The binding site on the actinomycete regulatory protein RecX poses a problem of mixed chemistry: a binder must cover exposed aliphatic and aromatic side chains while accommodating the charged residues and free backbone groups around them. All structures here are computed, and whether a change strengthens, weakens or maintains binding is likewise calculated, not measured.

Target sequence: MDQSPPAELVRHVAASTGLGVETATRVIADVLAFFGETTEDVVRRRHRELKNRGYRNAQIWALLTEELACRPVAAGPLSERQLRRIVYG

Starting binder, an 88-residue minibinder: MSEIEKKILSLLDEFIATDDEERKKAIVSELKSILSSEEGKFAFVTAIVKIIALGGSSLEDLGEYMAEIGLVSEEKAKMFKEYLRARQ

Predicted complex (target, then binder):
């Protein structure tokens, strides 16, 4: 189902914006593509960004756990051990 | 427009407008709280789609703000800005 937006989302957007279904589908797909990073890519990117901003690893693991739960397409929860493995191996 | 959608739009507008770093952190925390539920995720995507569909020059830098809070990469933020400009 990675090639089209969920039908419920399309119906909601079309009803609340007045867009035609085809237009709503296209715009939703574009929006979802902006959030389309894989979980591992997000973890690696955010760890790097937060490290560059001066956060220590202990702070970063807590922030990443929260951030992964708050994505528009959320991954299941990951433990600190799993996050450390993605970043360091 | 749902009350959650209105809240999301209000928080984004305030994030753009404020220079207070503590207020920015509070806004991010509120957005994360909203995004932690399925209803909030649904409303967030809807709000972004409405910004795109209905226009608004004050939100042209929205992608950059989403990158600042970590939702998208800086590369995606640039693509988002160009996307918004092309639709005008």
């Amino acid at each position: 189902m990675d090639q089209s937006p969920p039908a419920e989302l399309v119906r909601h957007v079309a009803a609340s914006t007045g867009l035609g279904v085809e237009t709503a589908t296209r715009v939703i797909a574009d929006v979802l593509a902006f959030f389309g990073e894989t979980t591992e890519d997000v973890v690696r990117r955010r760890h790097r960004e937060l490290k560059n901003r001066g956060y220590r690893n202990a702070q970063i693991w807590a922030l990443l756990t929260e951030e992964l739960a708050c994505r528009p397409v959320a991954a299941g929860p990951l433990s600190e051990r799993q996050l450390r493995r993605i970043v360091y191996g | 427009m749902s009350e959650i959608e209105k809240k999301i739009l209000s928080l984004l507008d305030e994030f753009i407008a404020t220079d207070d770093e503590e207020r920015k952190k509070a806004i991010v925390s509120e957005l994360k709280s909203i995004l932690s539920s399925e209803e909030g995720k649904f409303a967030f995507v809807t709000a972004i789609v409405k910004i795109i569909a209905l226009g608004g020059s004050s939100l042209e830098d929205l992608g950059e703000y989403m990158a600042e809070i970590g939702l998208v990469s800086e590369e995606k933020a640039k693509m988002f800005k160009e996307y918004l400009r092309a639709r005008q």

Each design modifies the incumbent, the best binder up to that point. Changes always refer to binder positions.

Introducing F to Y at position 44, M to R at 66 and M to I at 79 sharply lowers predicted affinity. In the incumbent, binder F44 and M66 both pack against target F35, while M79 only grazes target F34. The variant has no reliable pose, but a hydroxyl and a charge plausibly suit this nonpolar patch poorly.

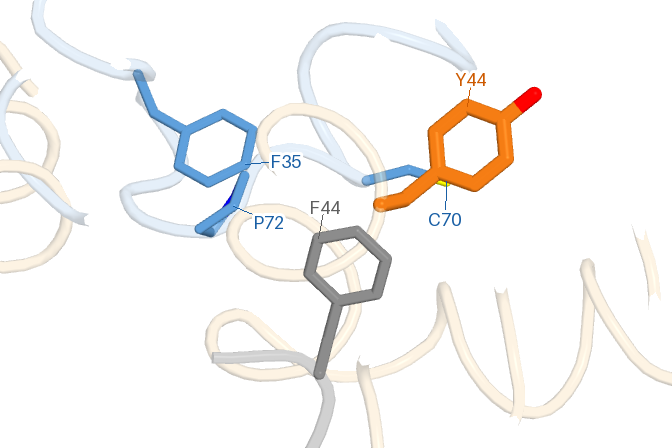
F to Y at 44, overlaid on the incumbent's pose near target F35 and P72, with the old side chain gray, the new one orange and target residues blue. Only one of the repeated predictions is pictured each time, with dashes for its possible hydrogen bonds; the text counts only contacts that most of the models share.

The design with K to Q at position 41, T to R at 46 and L to I at 71 should bind far less tightly than the incumbent. Binder K41 normally hydrogen-bonds to the backbone of target A69 and R71, T46 rests on target H12, and the L71 backbone bonds to target R71. Glutamine loses charge and reach, and arginine may crowd the histidine, though no dependable complex shows this.

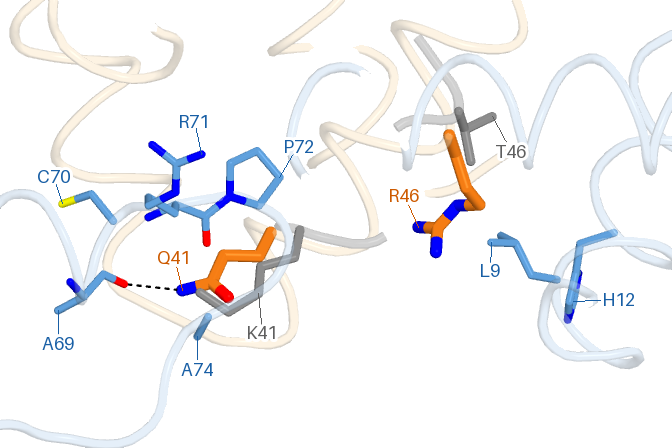
K to Q at 41 and T to R at 46, with target H12, A69, R71 and P72.

With E to V at position 5, V to I at 45 and F to V at 80, predicted binding suffers greatly. Valine cannot reproduce the hydrogen bond from binder E5 to target H12, and offers target F34 less surface than F80 does. Isoleucine adds bulk where V45 meets target L32. The pose is uncertain, and these effects cannot be separated.

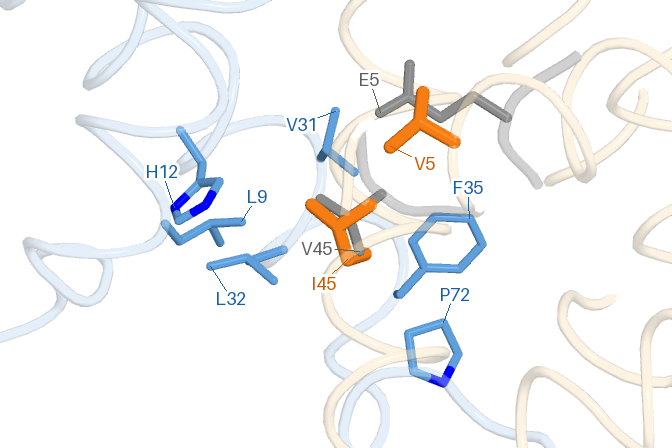
V to I at 45 and E to V at 5, with target L9, H12 and L32.

Computed binding by the design with E to D at position 5, L to Q at 35, L to R at 71 and F to L at 80 falls far behind the incumbent's. No convincing complex forms. Aspartate may fall short of target H12, glutamine puts polarity against target C70, arginine brings like charge near target R71, and leucine removes a ring from target F34.

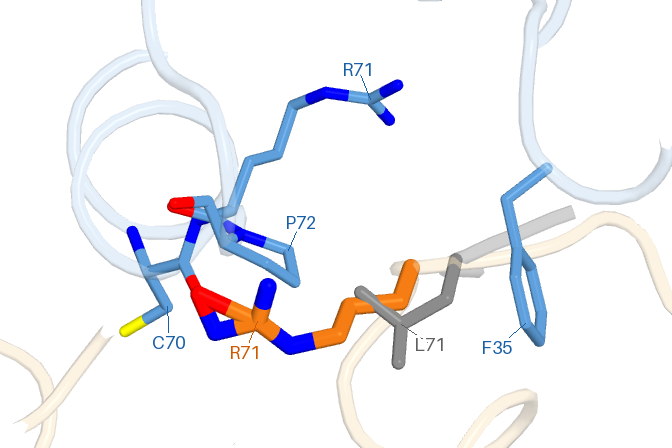
L to R at 71, with target F35, C70, R71 and P72.

Bearing F to R at position 42, I to Q at 69 and S to T at 73, the binder is predicted to bind less strongly. Binder F42 covers target E8, L9 and H12, whereas R42 finds no lasting partner, which suggests that nonpolar cover matters more here than a charge opposite the glutamate. Q69 makes no stable contact, and T73 gives up packing on target R45. The pose shifts, gaining some contacts but losing the bond from binder E5 to target H12.

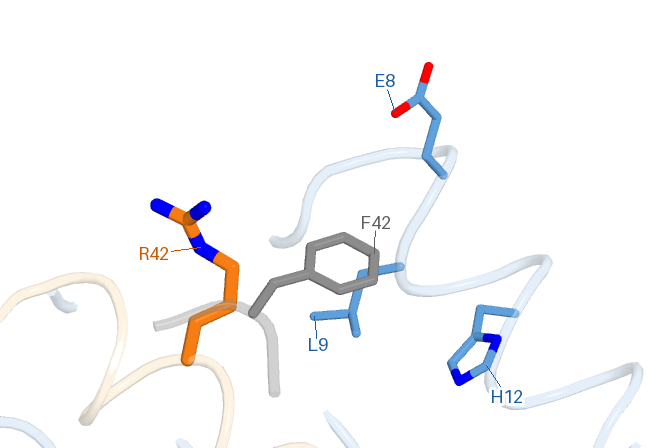
F to R at 42, with target E8, L9 and H12.

Introducing V to Y at position 45, A to W at 67 and F to I at 80 lowers modelled affinity. Binder Y45 leaves target L32 to pack on F35 and P72 and hydrogen-bond to the C70 backbone. Meanwhile binder K41 loses its hold on target R71 and P72, so the larger ring may simply displace useful contacts. I80 still touches target F34, and W67 has no steady partner.

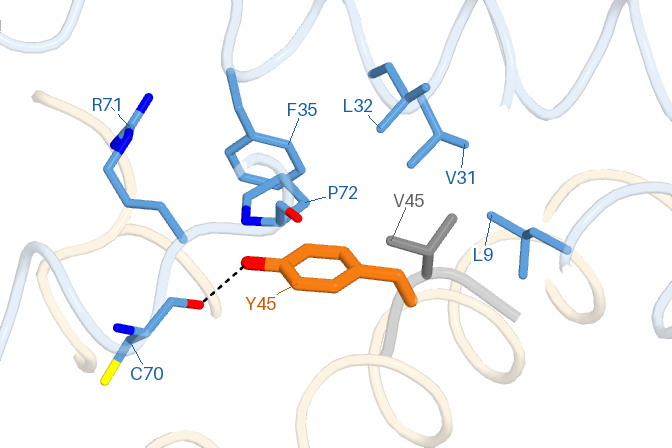
V to Y at 45, with target L32, F35, C70 and P72.

The design with F to W at position 42 and F to Y at 80 should bind much more weakly than the incumbent. Both changes retain aromatic rings, yet the binder cannot be placed reliably. Added size or polarity may fit poorly against target L9 and H12 or against target F34.

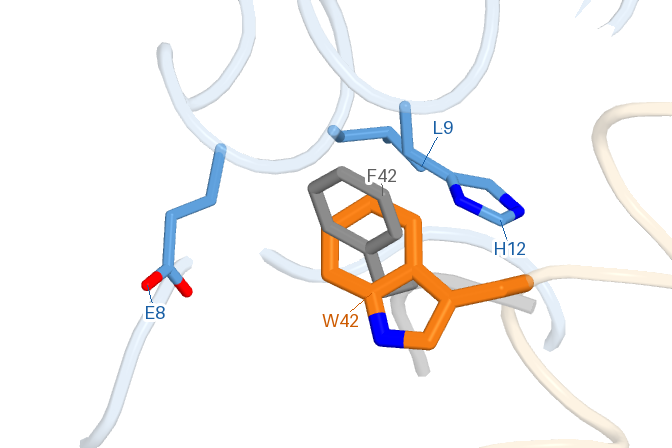
F to W at 42, with target E8, L9 and H12.

With K to I at position 50, K to R at 76 and R to Q at 87, predicted binding improves. Binder R76 keeps the hydrogen bond to the target A33 backbone and adds packing on E37, an acid well suited to a broad guanidinium group. That is a plausible source of the gain, though not an isolated one. I50 only brushes target T17, Q87 has no steady contact, and binder F42 loses target H12. This design becomes the incumbent.

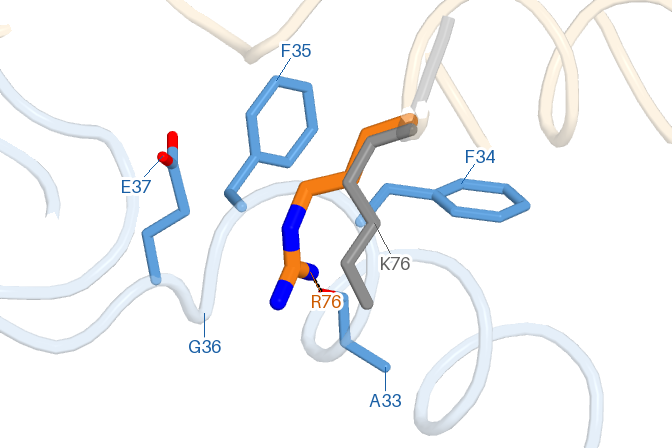
K to R at 76, with target A33 and E37.

Modelled binding by the design with T to N at position 46 and I to D at 69 trails the incumbent's by a wide margin. Binder T46 now lies against target H12 and V13, where an amide may be too polar. I69 scarcely reaches target R46, and an opposite charge there does not yield a credible complex.

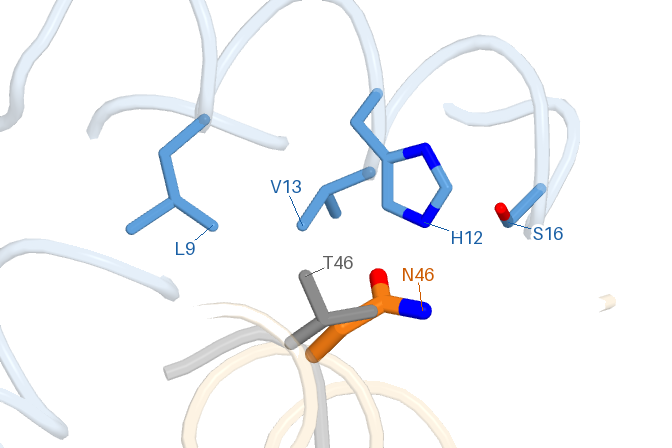
T to N at 46, with target H12 and V13.

Bearing L to R at position 35, I to L at 52, R to K at 76 and Y to R at 83, the binder is expected to bind far less strongly, and its pose is unresolved. Lysine at 76 is compatible with the starting complex, so suspicion falls elsewhere. The new arginines replace binder L35, packed on target C70 and P72, and Y83, which bonds to target D30 and covers F34. Leucine also reshapes the contact with target V27.

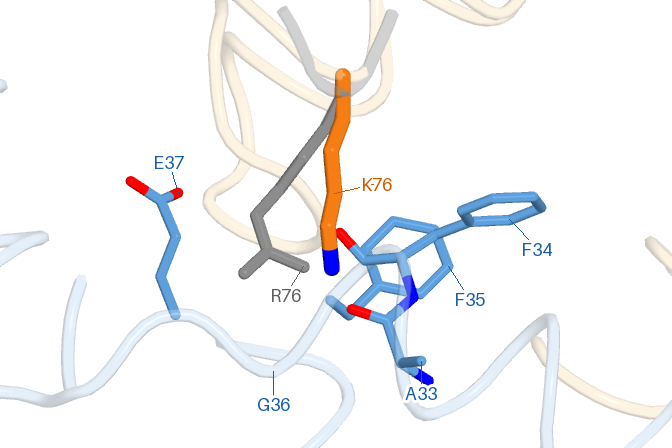
R to K at 76, overlaid on the incumbent's pose near target A33 and E37.

Introducing T to A at position 46, A to V at 53 and V to M at 72 greatly lowers predicted affinity. The changes trim the side chain facing target H12 and V13, enlarge the one against target T17 and L19, and lengthen the one on target F35. Without a trustworthy pose, this design alone cannot identify the cause.

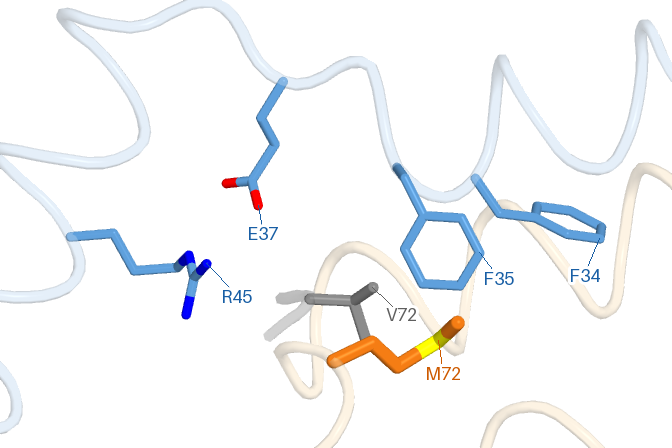
V to M at 72, overlaid on the incumbent's pose near target F34, F35 and R45.

The design with F to I at position 44 and V to I at 72 should bind far less tightly than the incumbent. Both original residues pack on target F35, and binder F44 also meets target P72. No firm pose emerges, which suggests that this patch needs a particular shape as well as hydrophobicity.

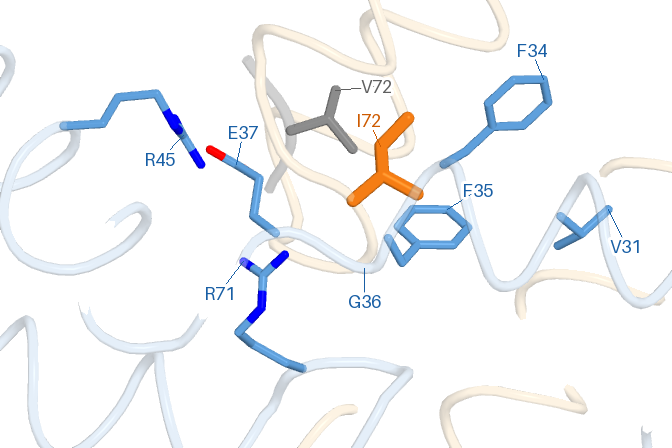
V to I at 72, overlaid on the incumbent's pose near target F34, F35 and R45.

With A to E at position 53 and L to N at 71, computed binding suffers severely and the pose becomes uncertain. Binder A53 sits against target T17 and L19, and L71 against target F35 and P72. Both changes put polar groups into largely nonpolar contacts, probably at a cost in desolvation.

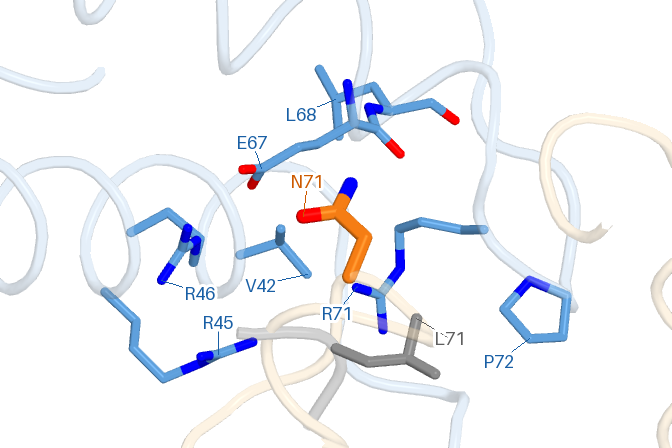
L to N at 71, overlaid on the incumbent's pose near target R71 and P72.

Predicted binding by the design with K to H at position 32 and T to A at 46 surpasses the incumbent's. Binder H32 keeps the packing on target C70 and adds a hydrogen bond to E66. A46 makes only light contact, but binder F42 regains target H12, V45 reaches target L9 and I50 meets target S16. The smaller residue may let the helices settle together, although either change could be responsible. Both are carried forward.

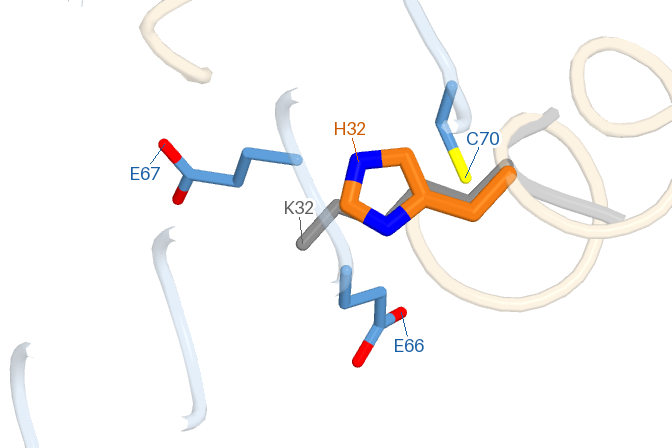
K to H at 32, with target E66 and C70.

Bearing F to Y at position 44, E to R at 68 and S to D at 73, the binder is predicted to bind much less strongly. Binder E68 and S73 only skim the target, near R53 and near E37 and R45 respectively, and each new charge could meet a like one. As with the earlier tyrosine at 44, no reliable pose results, consistent with a hydroxyl being unwelcome beside target F35 and P72.

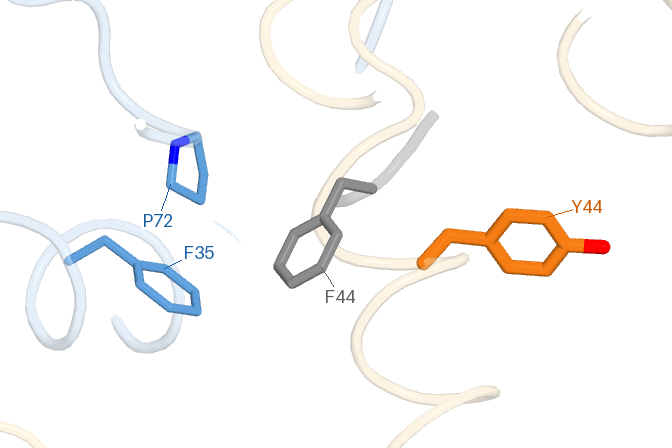
F to Y at 44, overlaid on the incumbent's pose near target F35 and P72.

Introducing S to A at position 36, E to D at 38, D to N at 61 and V to M at 72 raises predicted affinity. Flexible binder M72 spans target F34 and F35, where valine packs on F35 alone, although its backbone bond to target R45 is lost. The other changes add no contacts and could act indirectly. All four enter the incumbent. Since A46 and M72 are now both accommodated, valine at 53 is the likeliest cause of the earlier loss in their company.

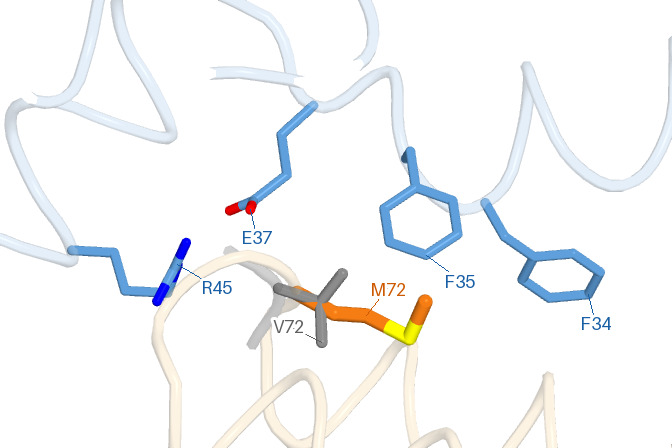
V to M at 72, with target F34, F35 and R45.

The design with F to I at position 42, A to L at 53, S to P at 73 and R to Y at 76 should bind far more weakly than the incumbent. It has no dependable pose. The changes remove the ring on target L9 and H12, add bulk against target T17 and L19, constrain the binder's loop, and withdraw the positive charge beside target E37.

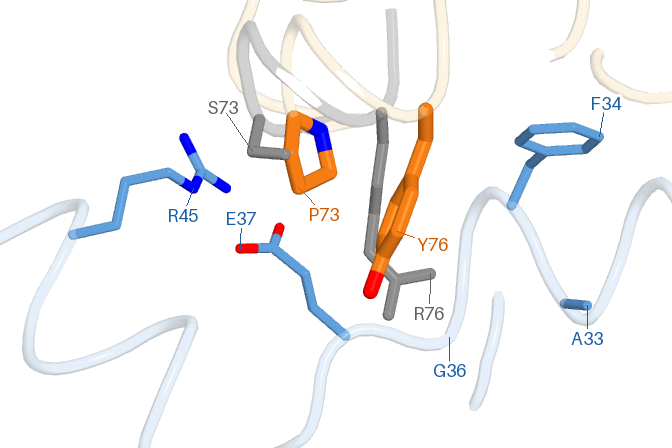
R to Y at 76 and S to P at 73, overlaid on the incumbent's pose near target A33, E37 and R45.

The best design is therefore the incumbent completed by the changes at 36, 38, 61 and 72, which also carries H32, A46, I50, R76 and Q87. It is predicted to bind far better than the starting binder, with a confidently modelled interface.

Final sequence: MSEIEKKILSLLDEFIATDDEERKKAIVSELHSILASDEGKFAFVAAIVIIIALGGSSLENLGEYMAEIGLMSEERAKMFKEYLRAQQ

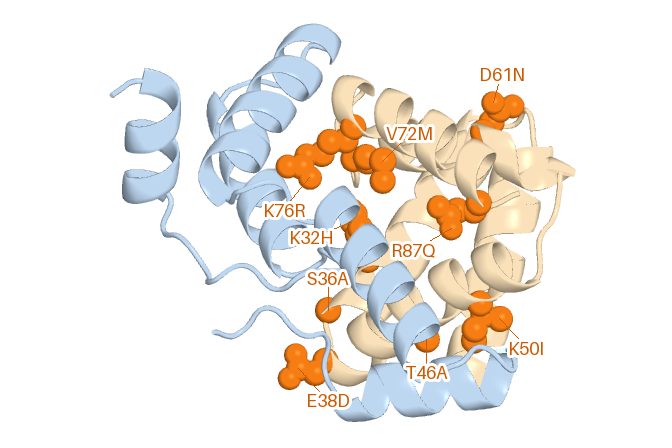
The final complex, with the target pale blue, the binder pale orange and side chains that differ from the start as orange spheres.

For this target, the predictions favor close nonpolar cover of two regions. Binder F44, I48, M66, L71, M72 and F80 surround target F34 and F35, with L35 on the adjoining target C70 and P72. Binder F42, V45, V49 and I50 line the target surface formed by L9, H12, V13, T17 and V27 to L32, with small alanines at 46 and 53.

Hydrogen bonds frame this core: binder E5 to target H12, Y83 to target D30, K41 and R76 to the target backbone, and the binder backbone at 70 and 71 to target R45 and R71. Because changes come in groups, individual preferences remain inferences. They argue against replacing the phenylalanines at 42, 44 and 80, even with other aromatics, against enlarging 45, 46 or 53, and against polar or charged side chains at 35, 66 or 71.